The target is a bacteriocin immunity protein from Lactobacillales.

Target sequence: MNKTFEKEEILNELYNLILDRNIRDWERQCLLHTKVQLENQGQLADELAKLEVTLRPLALRYNLTPKVAEFYQKISNSKLFGRGVGGII

Starting nanobody, numbered sequentially along its chain: DVQLVESGGGLVQPGGSLRLSCAASGRTSRILIMGWFRQAPGKEREFIGAINVNTGSTYYALSEYGRFTISRDNSKNTLYLQMNSLRPEDTAVYYCAALAAKNGNSPDLAVYWGQGTLVTVSS

Folding the sequences together gives this model.
Amino acid sequence: MNKTFEKEEILNELYNLILDRNIRDWERQCLLHTKVQLENQGQLADELAKLEVTLRPLALRYNLTPKVAEFYQKISNSKLFGRGVGGII
Amino acid sequence: DVQLVESGGGLVQPGGSLRLSCAASGRTSRILIMGWFRQAPGKEREFIGAINVNTGSTYYALSEYGRFTISRDNSKNTLYLQMNSLRPEDTAVYYCAALAAKNGNSPDLAVYWGQGTLVTVSS
Repeated sequence: MNKTFEKEEILNELYNLILDRNIRDWERQCLLHTKVQLENQGQLADELAKLEVTLRPLALRYNLTPKVAEFYQKISNSKLFGRGVGGII
Repeated sequence: DVQLVESGGGLVQPGGSLRLSCAASGRTSRILIMGWFRQAPGKEREFIGAINVNTGSTYYALSEYGRFTISRDNSKNTLYLQMNSLRPEDTAVYYCAALAAKNGNSPDLAVYWGQGTLVTVSS
């Protein structure tokens, strides 16, 4: 819970990923949806939580491209999993 | 589909300025986002910034925010990159990229890239 992202920081990363030729089309569509919601007054924490839930099955199966996987780890290690060592059981 | 052609690259001295252009042609009405990237020799491609075609809002990678300006002329379907206070480390091939809908009945997206234009900053 202790790491907080700025909306602008997340939008910058989303733009970078969405225009990257090497990510999968399904990944790009998910990221674009999140970007659109954030630009339409969506709450940052809510939209990141939705995105994390969408990407989680692919991450667990190691089925995200490297750049998207790195981004997923960043957002999954912030508010959604709390902070500190180890989650609670 | 969409074709992107960059121009305006060349040799410039440190401290100089240069404006790059990216002309879009083809099915340009489907373009949602346009942006600039660069790649220096031996380095990974670096995102510079982008513009939302519908709103005109621009985004910049934080490190390049102050010296570079992105703009677009909607009537000419042309994206610009104004680069000021150029440094030798800005030497790179600069690429224009666009995100577009593949068609009006599908959420499918396509990414298009230009061929690049070389910028050399050297005394």

All structures and binding changes here are computed predictions, not experimental observations.

## A50Y

What happens when Ala50, in the binder's CDR2 loop, becomes tyrosine?

Result: A50Y is predicted to weaken binding greatly. Ala50 rests against the target's Tyr15, and the variant yields no reliable bound structure. There is probably too little room here for another ring.

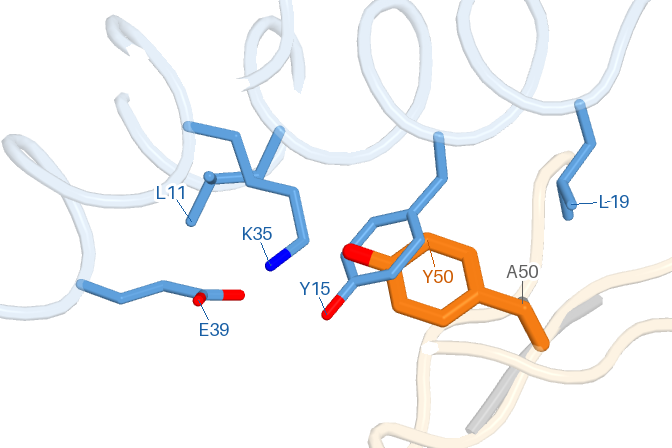
A50Y overlaid on the earlier pose, with the old side chain gray, the new one orange, and target Leu11, Tyr15, Leu19, Lys35 and Glu39 blue. These views use one predicted model apiece and draw its polar contacts as dashes; the discussion ignores those that don't recur across predictions.

## S106Y

How does tyrosine fare in place of Ser106 in CDR3?

Result: Predicted affinity increases, making S106Y the best design so far. Serine has no lasting contact, whereas tyrosine hydrogen-bonds to the backbone of target Gln29 and lies against Leu32, suggesting that its longer reach helps. Elsewhere, binder Tyr59 gains a hydrogen bond to target Glu39, and the backbone of binder Tyr60 gains one to target Asn12.

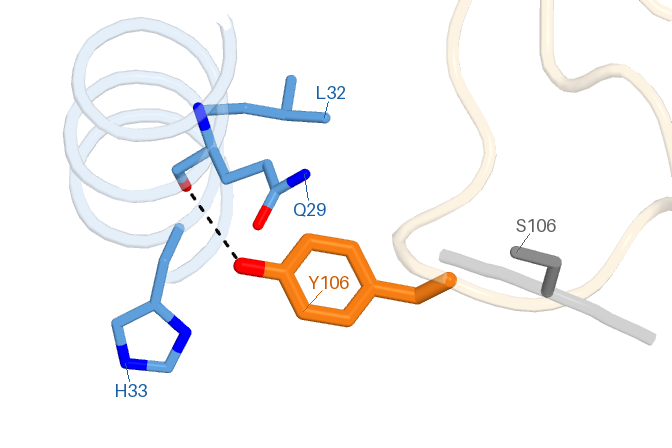
S106Y beside target Gln29, Leu32 and His33, with the old binder overlaid on the new pose.

## P107L and L109F

What do P107L and L109F do together in CDR3?

Result: Predicted affinity is essentially unchanged, and neither is kept. Pro107 only grazes target Gln29, while Leu107 hydrogen-bonds to it through its backbone. Phe109 retains leucine's contact with target Leu32 and adds Gln29, but binder Tyr106 loses its contact with Leu32. The gains and loss may cancel.

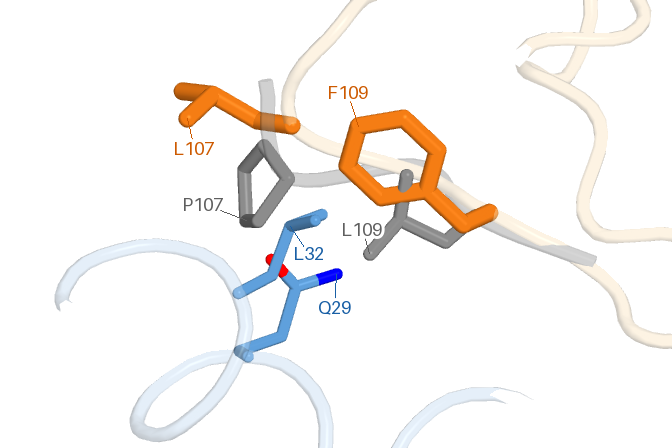
P107L and L109F with target Gln29 and Leu32.

## A97F

What if Ala97, at the base of CDR3, becomes phenylalanine?

Result: The A97F variant is predicted to bind far more weakly. Alanine just brushes target Leu19, which might suggest a gap to fill, but with phenylalanine no convincing complex emerges. Any gap is probably much smaller than the ring.

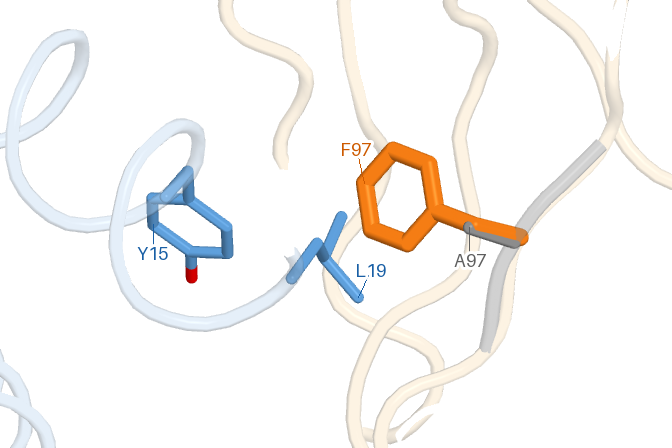
A97F overlaid on the earlier pose, near target Tyr15 and Leu19.

## P107Y

Does exchanging the binder's Pro107 for tyrosine matter?

Result: P107Y ranks about level with the best design so far and is set aside. A glancing contact with target Gln29 becomes a hydrogen bond from the binder's backbone, as with leucine. The ring itself finds no steady partner, which may explain the tie.

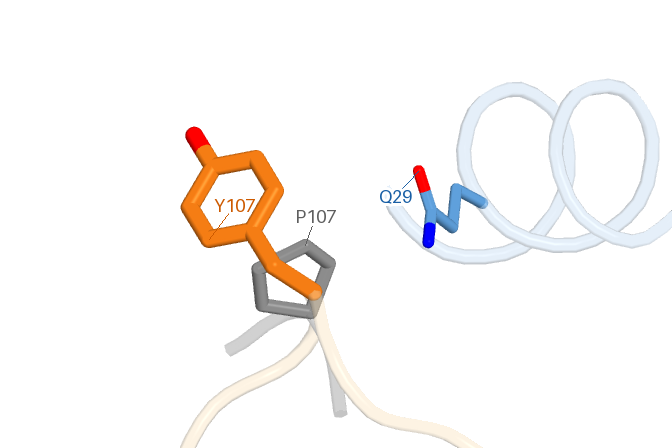
P107Y with target Gln29.

## T58K and P107R

How does the binder respond to added positive charge from T58K in CDR2 and P107R in CDR3?

Result: The pair is predicted to diminish binding. Neither threonine nor lysine at 58 steadily touches the target. Arg107 makes the familiar backbone hydrogen bond to target Gln29, while binder Asn52 stops packing against target Tyr15. Positive charge may be unwelcome at a site bearing the target's Arg28 and Lys35, but neither substitution can be blamed individually.

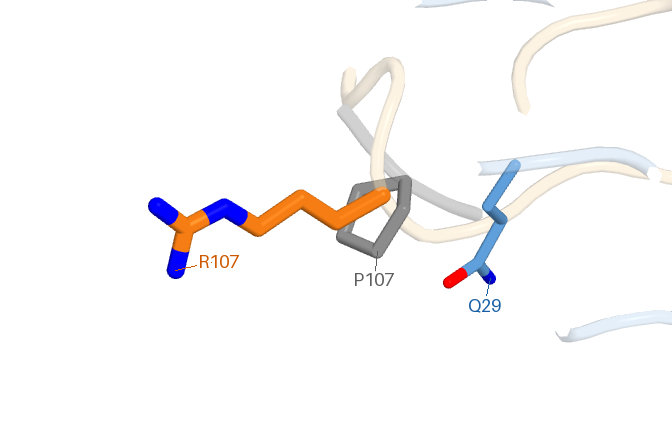
P107R with target Gln29.

## G35R

What follows when arginine replaces Gly35 in CDR1?

Result: Predicted affinity decreases sharply with G35R. Glycine sits just within reach of target Leu19, and the arginine variant cannot be placed reliably. A long, charged side chain probably fits poorly beside that hydrophobic residue.

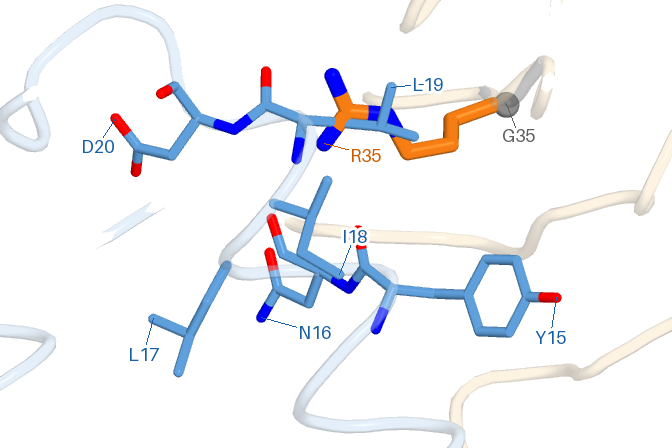
G35R overlaid on the earlier pose, with target residues Tyr15 through Asp20.

## I33E and L99W

What is the effect of combining I33E in CDR1 with L99W in CDR3?

Result: This variant ranks far lower. Binder Ile33 nestles against target Tyr15, Leu19 and Lys35, and binder Leu99 against target Ile18 and Leu32. After the substitutions, no dependable binding arrangement remains. Burying glutamate's charge, crowding in a tryptophan, or both could be responsible.

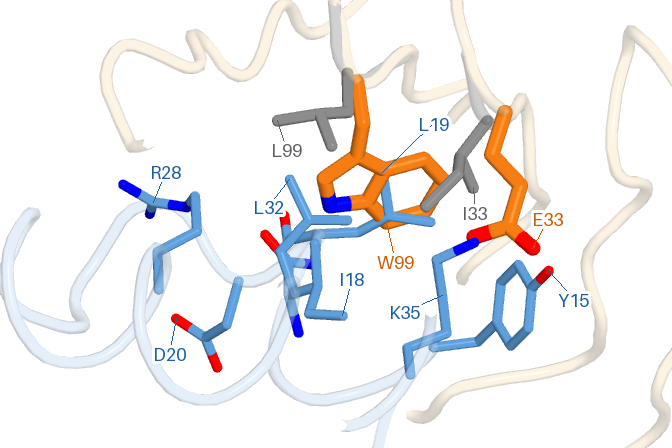
I33E and L99W overlaid on the earlier pose, with target residues including Tyr15, Ile18, Leu19, Leu32 and Lys35.

## N52P

How does proline compare with asparagine at position 52 of CDR2?

Result: N52P leaves predicted binding about the same and is not adopted. Proline preserves packing against target Tyr15 but gives up asparagine's hydrogen bonds to Tyr15 and Glu39. Binder Tyr59 also loses its contacts with target Asn12 and Glu39, and binder Tyr106 its contact with target Leu32. The contacts do not explain why these losses cost so little.

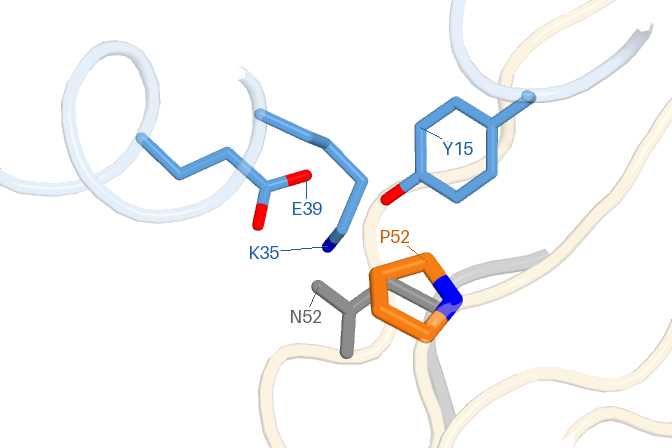
N52P with target Tyr15, Lys35 and Glu39.

## Y106H

What happens if the binder's Tyr106 becomes histidine?

Result: Y106H is predicted to weaken binding. Tyrosine reaches the target's Leu32 and the backbone of Gln29, but histidine holds on to neither. Binder Asn52 also loses its packing against target Tyr15. Like serine, histidine may be too short and polar for this spot.

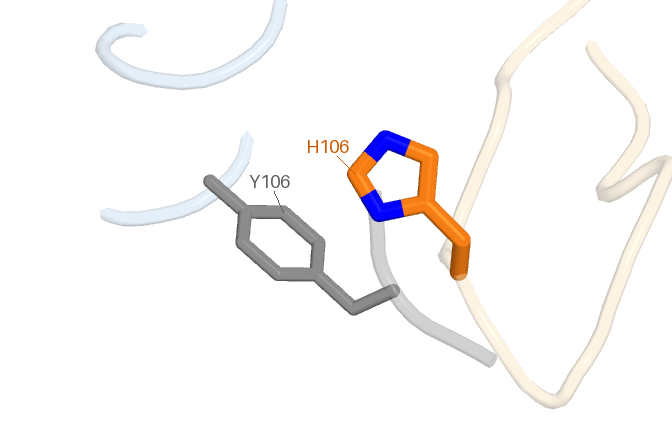
Y106H with the old binder overlaid on the new pose and no target residue near enough to draw.

## Y59N

What comes of trading Tyr59 in CDR2 for asparagine?

Result: The Y59N variant is predicted to bind more tightly and, with S106Y retained, becomes the best design so far. Tyrosine lies against target Leu11, Asn12 and Tyr15 and hydrogen-bonds to Glu39. Asparagine still touches Tyr15 and instead hydrogen-bonds to the backbone of Asn12.

Binder Phe47 gains contact with target Asn12, although binder Asn52 loses its hold on target Tyr15. The smaller amide may let this face settle better against the target helix.

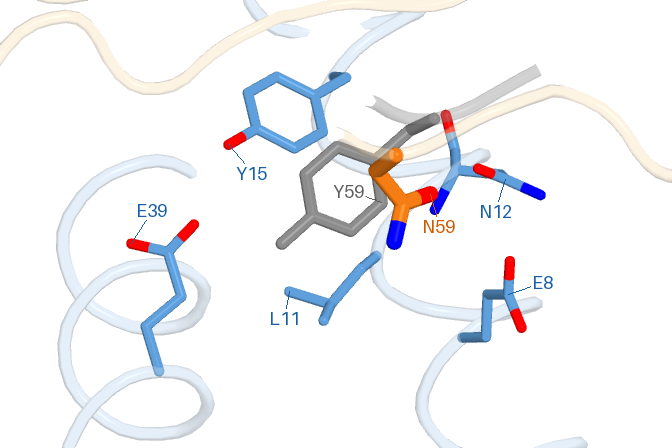
Y59N with target Glu8, Leu11, Asn12, Tyr15 and Glu39.

## A50D

How does aspartate fare in place of the binder's Ala50?

Result: A50D is predicted to diminish binding severely. Alanine's contact with target Tyr15 gives way to a complex too uncertain to interpret. Aspartate is much smaller than tyrosine, but it still adds bulk, and its charge would probably be buried against the ring.

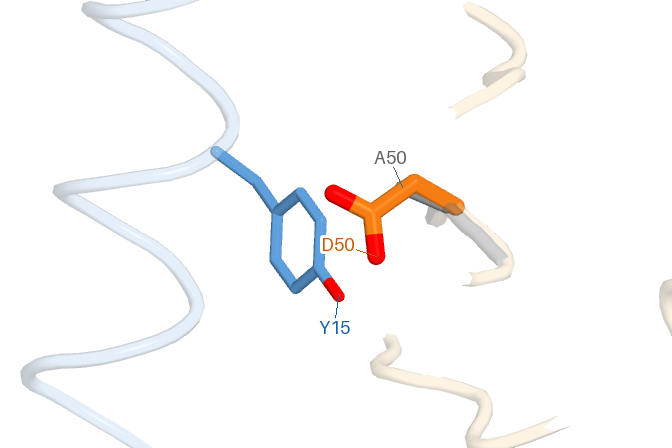
A50D overlaid on the earlier pose, beside target Tyr15.

## L99H

What does histidine do at position 99 of CDR3?

Result: L99H ranks far below the best design so far. Leucine meets the target's Ile18 and Leu32, whereas the variant finds no well-defined placement. A flat, polar ring is likely a poor partner for those aliphatic side chains.

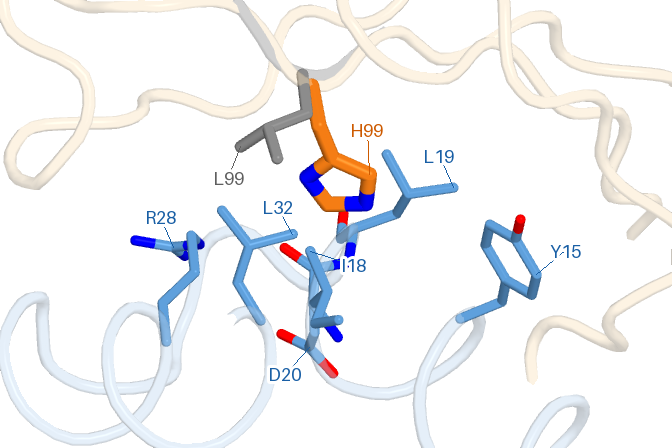
L99H overlaid on the earlier pose, with target residues including Ile18, Leu19, Arg28 and Leu32.

## A50L

What about a nonpolar replacement, leucine, for the binder's Ala50?

Result: With A50L, predicted affinity decreases steeply. Alanine fits against target Tyr15, but leucine gives no credible complex. Aromatic, acidic and aliphatic replacements all fare badly, pointing to size as the likely shared problem.

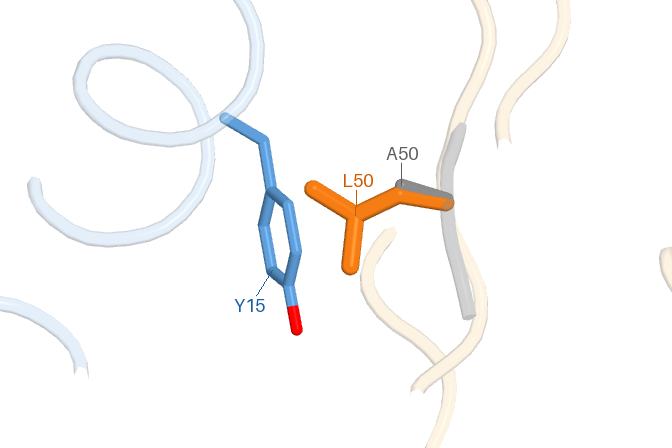
A50L overlaid on the earlier pose, beside target Tyr15.

## N52F and N59D

What happens when CDR2 takes both N52F and N59D?

Result: The variant is predicted to bind much more weakly. Beforehand, binder Asn52 hydrogen-bonds to target Glu39, and binder Asn59 touches target Tyr15 and bonds to the backbone of Asn12. Afterward, the binder has no reliable position. Phenylalanine may crowd the site, or aspartate may suffer from its charge and lack of a side-chain hydrogen-bond donor; the two effects cannot be separated.

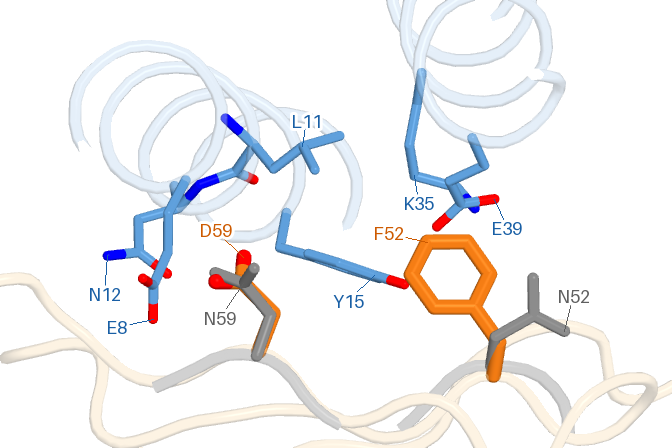
N52F and N59D overlaid on the earlier pose, with target residues including Asn12, Tyr15 and Glu39.

## P107D and V111L

How do P107D and V111L play out together in CDR3?

Result: The pair is predicted to boost binding, and both are kept. Asp107 maintains the backbone hydrogen bond to target Gln29 that proline makes in the preceding best design. Leu111 keeps valine's contact with target Leu19 while exchanging Arg28 for Arg21. Binder Tyr106 gains target Val36, and binder Leu99 loses target Ile18.

Aspartate may suit the site's basic residues, and leucine's extra reach may improve packing, but neither is tested alone.

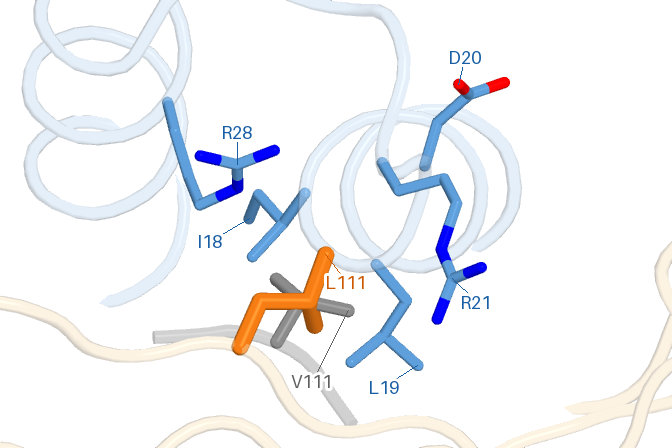
V111L with target Ile18, Leu19, Asp20, Arg21 and Arg28.

## What this target wants

The best design overall carries Y59N, S106Y, P107D and V111L. It ranks far higher than the start, and its interface is predicted with confidence.

Final sequence: DVQLVESGGGLVQPGGSLRLSCAASGRTSRILIMGWFRQAPGKEREFIGAINVNTGSTNYALSEYGRFTISRDNSKNTLYLQMNSLRPEDTAVYYCAALAAKNGNYDDLALYWGQGTLVTVSS

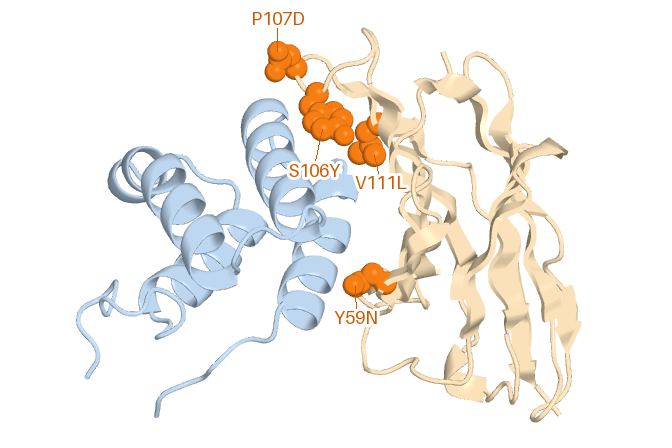
The final complex, with the target pale blue, the binder pale orange and the changed side chains as orange spheres.

The predictions favor a close, hydrophobic fit around the target's Tyr15, Leu19 and Leu32. The binder supplies it through Ile33, Leu99, Leu109 and Leu111, supported by the framework aromatics Phe37, Phe47 and Trp113. Among these, Gly35, Ala50 and Ala97 appear to need to stay small.

Around that core, the predictions favor asparagine at binder position 59, bonding to the backbone of target Asn12, and tyrosine at 106, reaching target Leu32 and Val36. Binder position 107 interacts through its backbone and accepts varied side chains, with aspartate favored alongside Leu111.

The changes to avoid, as modelled, are extra bulk at the small positions, polar or charged residues in the hydrophobic core, the N52F and N59D pair, and positive charges added together at 58 and 107.